# Design review: a helical minibinder against a Lactobacillales VOC family protein

The starting design was an 87-residue minibinder that met its target, a VOC family protein from Lactobacillales, through two helices.

Target sequence: METRLFPSIAYDNAKEALAYYEEVFGATAIHRLSPTAEQAVQMGIPESTDLDTVTVHATFNILGVEIQAGDSFGADTSATDKISLMISVNSEDPESMTAADAFYERLTESNEVTIVLPYEDQFWGGKLGQFKDKYGINWMLHANHGHNFRKMISHCVK

Starting binder sequence: DEEEERLERLDDKDFDKFIKLMMMYMFMIRVHFNAREAGDKKKARRAKRALRKLKRKMLKILKRLRRYQRALRRIRRRKRGRGGGNQ

Predicted complex (target, then binder):
Amino acid sequence: METRLFPSIAYDNAKEALAYYEEVFGATAIHRLSPTAEQAVQMGIPESTDLDTVTVHATFNILGVEIQAGDSFGADTSATDKISLMISVNSEDPESMTAADAFYERLTESNEVTIVLPYEDQFWGGKLGQFKDKYGINWMLHANHGHNFRKMISHCVK
Amino acid sequence: DEEEERLERLDDKDFDKFIKLMMMYMFMIRVHFNAREAGDKKKARRAKRALRKLKRKMLKILKRLRRYQRALRRIRRRKRGRGGGNQ
């Protein structure tokens, strides 16, 4: 089966959110689409609006993971604890481990995230960190063997 | 053989139990943090106690998993020694 899942997050101002993720999370591959004047009329956007401040759709990349975004257009964007985004890092790959360590260092040096759990070794053999960003999004960074919990535990109990 | 299959089933059961406990442990870390941030000392103490209980259970399961894997390796070595010398 060929299917994929992408997080798609509404922000009050996605243009501003993308700048935050670029600066704080080191986001790359940032692409943002604003409406044309014709589309804005069809969408009911006021004529006085600077359309460059409006985001219909955006994409960005964090540690190789694609995330989608857009403006809320008045929808409630209050944070919730029901969903967390886990970035899984294959601890068998030294380059991925180096990238994950640098990513965490960048987050902590920014002082722009809340550290719930420092990214450190855990008694089950993985390395886990938990963070909350300024928009209230819960993030987890878990370095584990082979992106697979069974493989991770098998390695741990050797 | 029959003992190898039994150990594999026990290993699978304990692995599944471990993963469920680990997910709860990760969740309770956030519960504990949020309670501390809110100044809710009672909830923070309850969450910390839950974390300790979860860790204790998980460590016991890891000890059993090590025992199963050691026993399985022993059985598999004996089978290789018998078959490997003749195959």
């Amino acid at each position: 089966m060929e299917t994929r899942l992408f997080p798609s997050i509404a922000y009050d101002n996605a243009k501003e959110a993308l700048a935050y993720y670029e600066e704080v999370f080191g986001a790359t591959a940032i692409h943002r689409l604003s409406p044309t004047a014709e589309q804005a009329v069809q969408m009911g956007i006021p004529e006085s609006t600077d359309l460059d401040t409006v985001t219909v759709h955006a994409t960005f990349n964090i540690l190789g993971v694609e995330i989608q975004a857009g403006d809320s257009f008045g929808a409630d964007t209050s944070a919730t604890d029901k969903i967390s985004l886990m970035i899984s890092v294959n601890s068998e790959d030294p380059e991925s481990m180096t990238a994950a360590d640098a990513f965490y260092e960048r987050l902590t040096e920014s002082n722009e995230v809340t550290i719930v759990l420092p990214y450190e070794d855990q008694f089950w053999g993985g390395k886990l960190g938990q963070f909350k960003d300024k928009y209230g999004i819960n993030w987890m960074l878990h370095a584990n063997h082979g992106h697979n919990f069974r493989k991770m535990i098998s390695h741990c109990v050797k | 053989d029959e003992e190898e299959e039994r150990l594999e089933r026990l290993d699978d059961k304990d692995f599944d139990k471990f993963i469920k406990l680990m997910m709860m442990y990760m969740f309770m870390i956030r519960v504990h943090f949020n309670a501390r941030e809110a100044g809710d000392k009672k909830k923070a103490r309850r969450a910390k106690r839950a974390l300790r209980k979860l860790k204790r259970k998980m460590l016991k399961i890891l000890k059993r998993l090590r025992r199963y894997q050691r026993a399985l390796r022993r059985i598999r070595r004996r089978k290789r020694g018998r078959g490997g010398g003749n195959q």

Helix 1 supplied most of the interface. Its Asp11 and Asp12 formed salt bridges with target Arg150, and a largely hydrophobic face from Phe15 to Met26 covered target Phe149, Ile153, Phe123 and Trp124. Further along, binder Ile29 and Phe33 rested on a target strand, while Arg30 and Asn34 hydrogen-bonded to the target's Asp81 loop. Helix 2 added contacts with target Phe123 and Val157.

All structures and outcomes here were computed by a prediction model rather than measured.

## Helix 1 beside the target helix

Trial 1 changed binder phenylalanine 18 to threonine, and the predicted association was on par with that of the starting design. The ring had lain against target Trp124 and Ile153, whereas the smaller threonine reached only Ile153. Nearby, binder Asp16 gained a salt bridge to target Arg150 as Asp11 lost its own. A large ring seemed dispensable here, but the mutation was not kept.

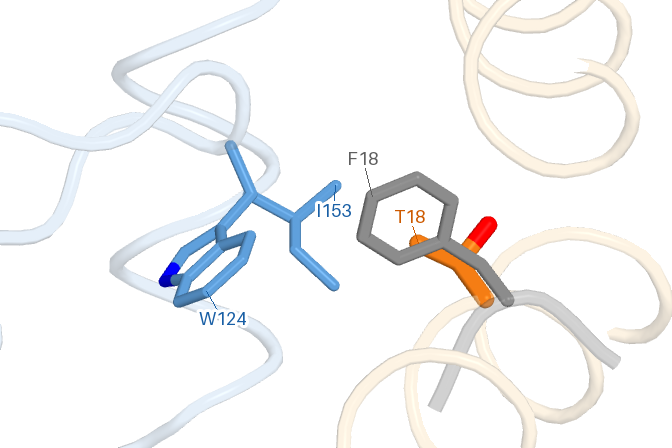
Phenylalanine 18 to threonine beside target Trp124 and Ile153, with the old side chain in gray, the new one in orange and target residues in blue. The close-ups each come from a single predicted structure, whose polar contacts are dashed; the description keeps to bonds found in a majority of the models.

Trial 2 changed aspartate 11 to alanine, and this variant was probably a stronger binder than the starting design. Alanine gave up the salt bridge to target Arg150 and made no lasting contact. Elsewhere, binder Phe15 traded target Phe149 for Ser154, Ile19 reached Ile153, and Met26 reached His142. With other aspartates nearby, the charge may have been redundant, and alanine also favors a helix. This design became the current lead.

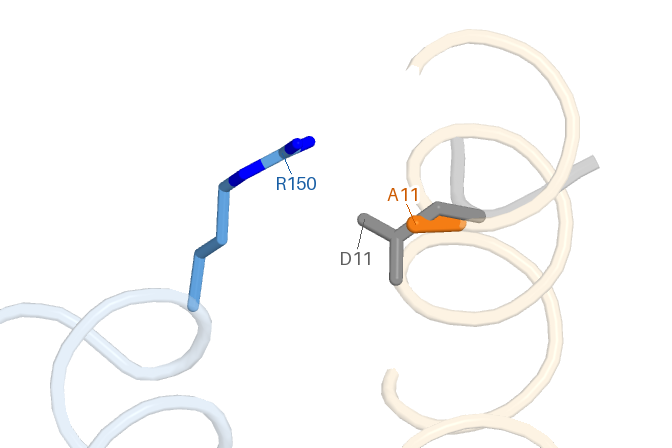
Aspartate 11 to alanine, shown with target Arg150.

## The target strands and the second helix

In trial 3, isoleucine 29 to leucine seemed to diminish predicted affinity. Both side chains touched target Leu117, but binder Met26 lost its backbone hydrogen bond to target Gln130 and its contact with His142, and Met22 left target Met152. New contacts from binder Arg30 and Phe33 apparently did not compensate. Moving the side chain's branch point may have altered how the helix sat on the strands.

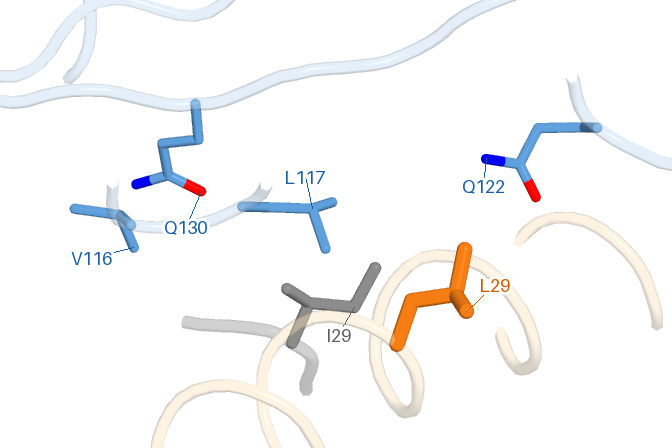
Isoleucine 29 to leucine among target Val116, Leu117, Gln122 and Gln130.

Trial 4 combined alanine 50 to methionine with leucine 62 to methionine, and predicted affinity increased over the current lead. Position 50 had no stable target contact in either form. Leu62 had only grazed target Phe123, Ile153 and Val157, while the longer, flexible methionine settled against Val157. That packing was a plausible cause, although neither mutation was tested alone. Both were carried forward.

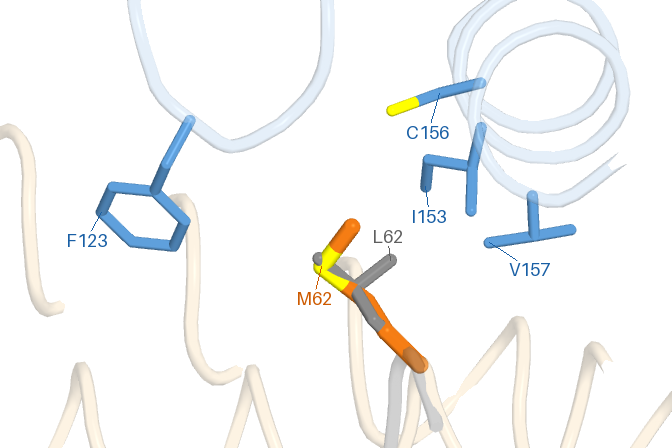
Leucine 62 to methionine near target Phe123, Ile153, Cys156 and Val157.

Trial 5 changed methionine 22 to leucine, tyrosine 25 to valine, methionine 26 to serine and arginine 30 to tryptophan. Modelled binding strength was far lower than for the current lead. Leu22 retained only target Trp124, Val25 lost Phe123 and Trp124, and Ser26 kept the backbone hydrogen bond to Gln130 but none of the methionine's packing. Trp30 lay across the target strands, giving up the hydrogen bonds to Asp81 and Ser84, and the binder shifted. Losing both hydrophobic bulk and polar anchoring probably mattered, but no single mutation could be blamed.

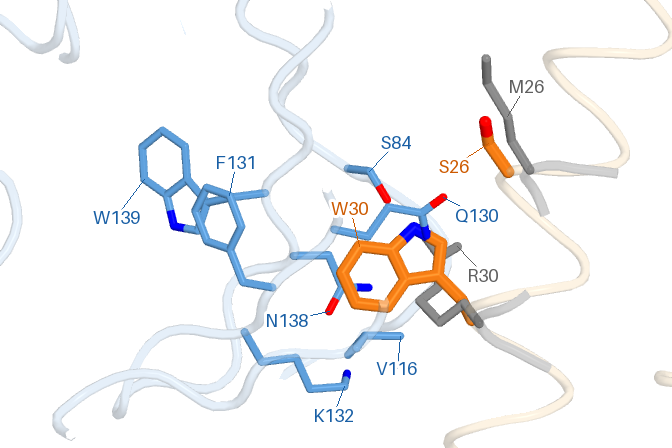
Arginine 30 to tryptophan and methionine 26 to serine, with target residues including Ser84, Val116, Gln130 and Asn138.

Trial 6 paired phenylalanine 33 to histidine with arginine 82 to leucine, and the predicted association matched that of the current lead. The smaller, more polar ring kept target Val116 but lost Thr114, while binder Met26 picked up target Met140. Position 82 formed no persistent contact before or after. This edge of the interface appeared tolerant, and the lead stayed as it was.

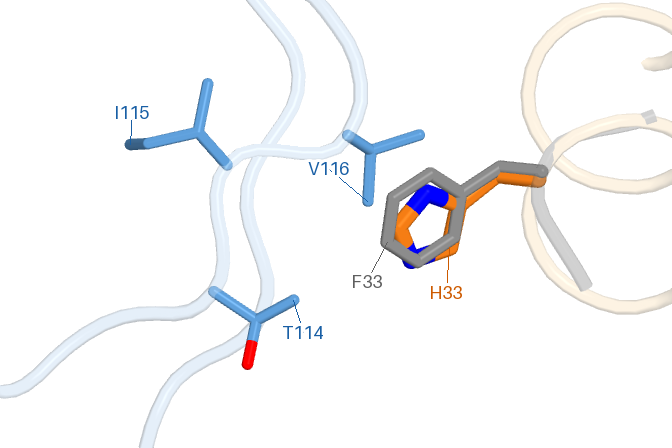
Phenylalanine 33 to histidine beside target Thr114, Ile115 and Val116.

Trial 7 changed lysine 55 to asparagine and arginine 66 to alanine, giving what was probably a much weaker binder than the current lead. Asn55 still met target Phe123, but Ala66 hardly reached Val157, against which the arginine had rested. Binder Leu65 also lost Val157, and Ile19 lost target Ile153. Long charged residues can pack through their hydrocarbon stems, so shortening them may have loosened helix 2, though their separate effects were unknown.

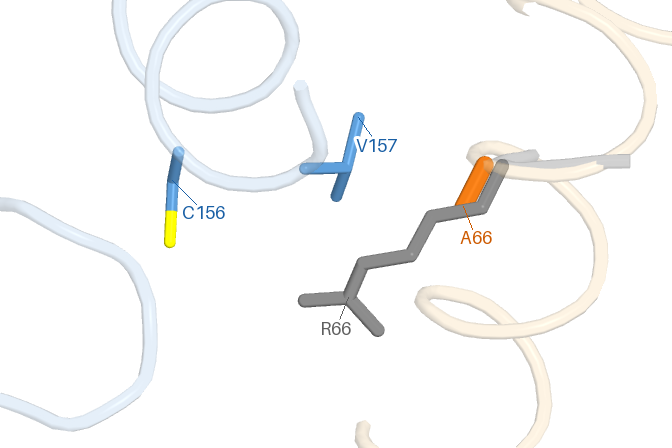
Arginine 66 to alanine next to target Cys156 and Val157.

## Around target Arg150 and Ile153

Trial 8 changed aspartate 12 to asparagine, aspartate 16 to tyrosine, methionine 58 to isoleucine and leucine 65 to arginine. Together they seemed to diminish predicted affinity sharply. Both aspartates had paired with target Arg150 in the current lead, and neither replacement held a contact. Ile58 stayed on target Phe123, but Arg65 left Val157 and only brushed Asn148. The binder moved, and its Phe15 lost target Arg150, Ile153 and Ser154. Either the missing charges or the lost helix 2 packing could have contributed.

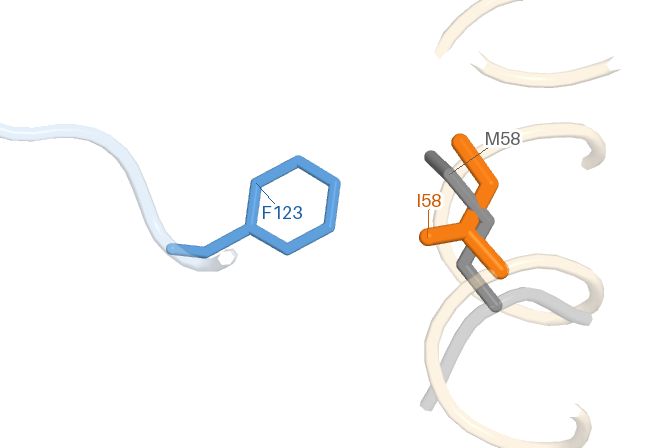
Methionine 58 to isoleucine against target Phe123.

Trial 9 changed aspartate 12 to glutamine alone, and predicted affinity decreased relative to the current lead. The neutral amide could not form the salt bridge to target Arg150 and found no other partner. The binder shifted, with Phe18 losing target Ile153 and Ile19 losing Phe149. Unlike Asp11, this acid appeared to help hold helix 1 in place.

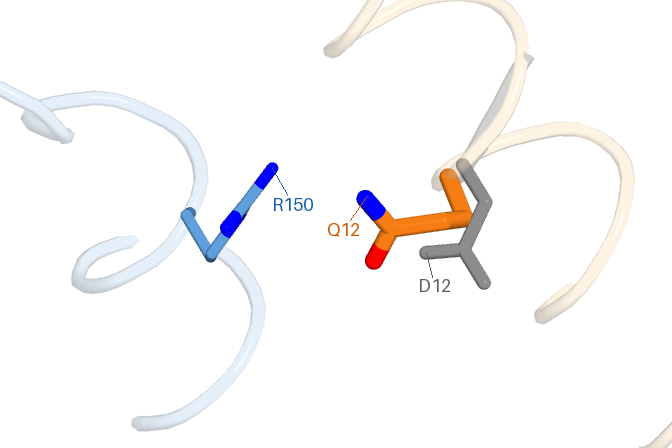
Aspartate 12 to glutamine, shown with target Arg150.

In trial 10, phenylalanine 18 to tyrosine gave a computed binding strength far below that of the current lead. Tyrosine kept target Trp124 but lost Ile153, and as the binder repositioned, its Phe15 moved from Ile153 and Ser154 toward Gly146 and Phe149. Since the smaller threonine had been tolerated, the likely difficulty was accommodating a hydroxyl at the tip of a long ring in this hydrophobic spot.

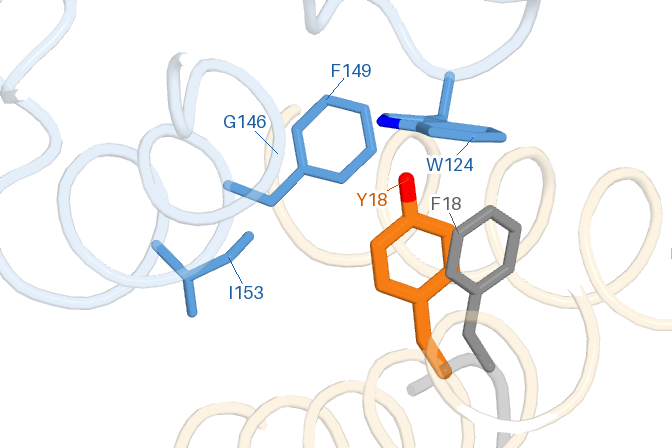
Phenylalanine 18 to tyrosine among target Trp124, Gly146, Phe149 and Ile153.

Trial 11 combined aspartate 12 to glutamate with aspartate 16 to isoleucine, and the predicted association was disfavored relative to the current lead. Glutamate preserved the salt bridge to target Arg150, whereas isoleucine lost its bridge and gained nothing. The missing charge at position 16 was the simpler explanation, although the longer acid at position 12 might also have fitted less well.

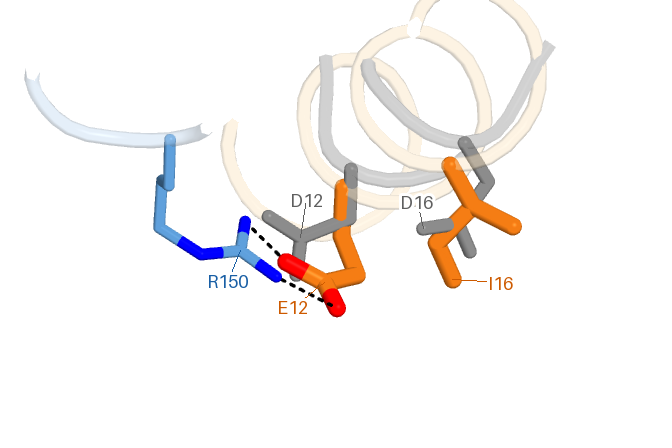
Aspartate 12 to glutamate and aspartate 16 to isoleucine near target Arg150.

## Along the hydrophobic face of helix 1

Trial 12 changed glutamate 2 to proline, phenylalanine 15 to tyrosine, methionine 22 to leucine and arginine 46 to alanine. The variant was probably a stronger binder than the current lead. Positions 2 and 46 had no lasting target contacts in either form. Tyr15 kept the phenylalanine's contacts with target Arg150, Ile153 and Ser154, partly polar surroundings that may suit a hydroxyl. Leu22 held Trp124 and Phe149 but released Met152. Binder Ile19 moved from target Ile153 to Arg150, and Met62 gained Phe123. The contacts did not single out a cause, and all four mutations passed into the new lead.

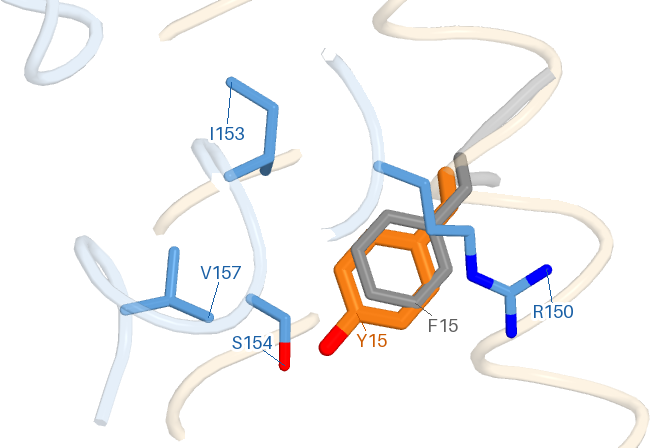
Phenylalanine 15 to tyrosine beside target Arg150, Ile153, Ser154 and Val157.

In trial 13, tyrosine 25 to serine seemed to reduce predicted affinity. The tyrosine had packed against target Phe123 and Trp124, and serine reached neither. Binder Leu22 also lost target Phe149, and Met26 lost Trp124. Valine had likewise lost this aromatic pair in trial 5, suggesting that the position needed a large side chain.

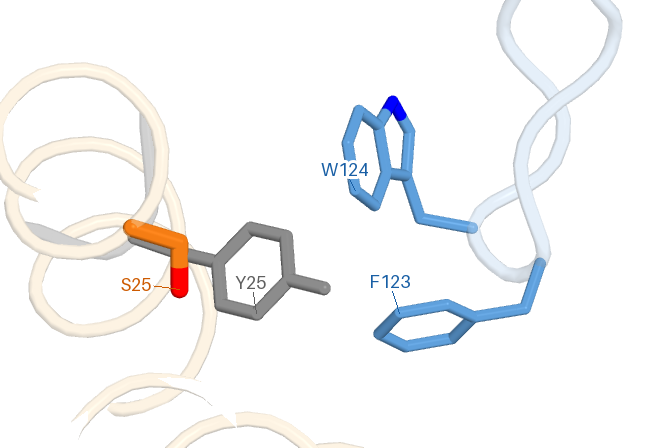
Tyrosine 25 to serine beside target Phe123 and Trp124.

Trial 14 applied phenylalanine 18 to tyrosine to the current lead, and predicted affinity decreased steeply. Tyrosine again kept target Trp124, lost Ile153 and displaced the binder, whose Ile19 came away from Phe149 and Arg150. The same result in two backgrounds supported the inference that the extra hydroxyl fitted poorly.

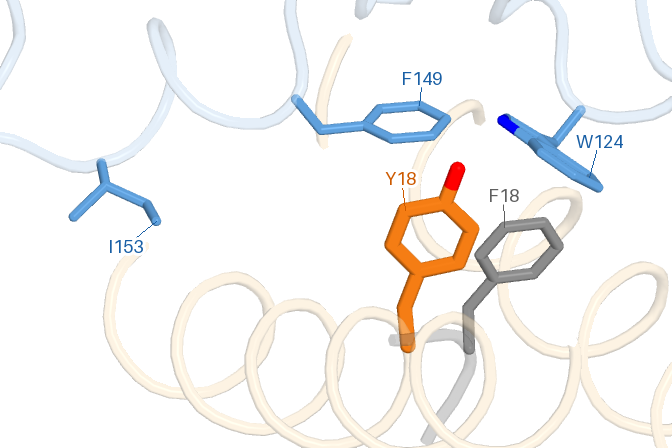
Phenylalanine 18 to tyrosine with target Trp124, Phe149 and Ile153.

Trial 15 revisited isoleucine 29 to leucine, and modelled binding strength was far lower than for the current lead. Isoleucine had packed on target Leu117 and Gln130, whereas leucine only skimmed Leu128 and Gln130. Binder Arg30 lost its hydrogen bond to the Asp81 backbone and its contact with Asn138. Both leucine trials disturbed a neighbor's hydrogen bond, suggesting that shape mattered here beyond hydrophobicity.

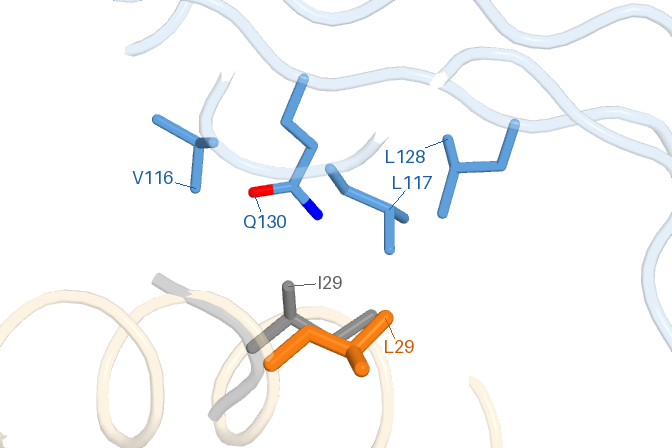
Isoleucine 29 to leucine among target Val116, Leu117, Leu128 and Gln130.

## The resulting interface

The best design came from trial 12. It was predicted to bind far better than the start, with a confidently modelled interface. Its mutations had introduced Pro2, Ala11, Tyr15, Leu22, Ala46, Met50 and Met62.

Final binder sequence: DPEEERLERLADKDYDKFIKLLMMYMFMIRVHFNAREAGDKKKARAAKRMLRKLKRKMLKIMKRLRRYQRALRRIRRRKRGRGGGNQ

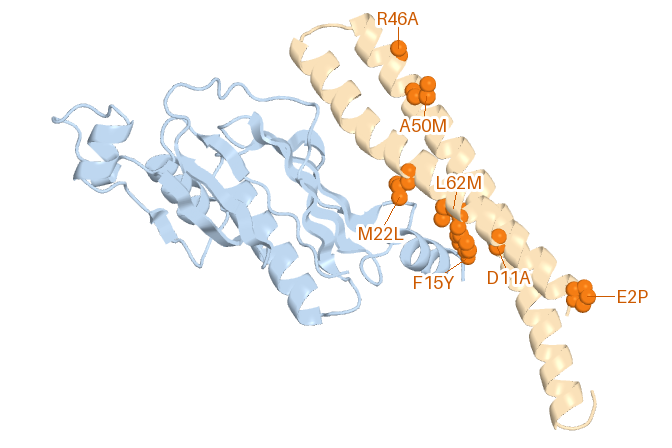
The final complex, with the target in pale blue, the binder in pale orange and side chains that differ from the start as orange spheres.

The predictions favored a continuous hydrophobic face over target Phe123, Trp124, Phe149 and Ile153. On the binder, this meant an aromatic ring at 15, phenylalanine at 18 (threonine was tolerated), nonpolar residues at 19, 22, 23 and 26, and a large ring at 25. Target Arg150 was best met by an acid at binder position 12, and possibly 16, while Asp11 was better replaced by alanine.

On the target strands, the predictions preferred binder Ile29, and the best design kept Arg30 and Asn34 hydrogen-bonded to the Asp81 loop. Long side chains at binder positions 55, 58, 62, 65 and 66 covered target Phe123 and Val157, although these were changed only in combinations. The clearest things to avoid, by these predictions, were tyrosine at 18, leucine at 29, a small residue at 25 and loss of the charge at 12.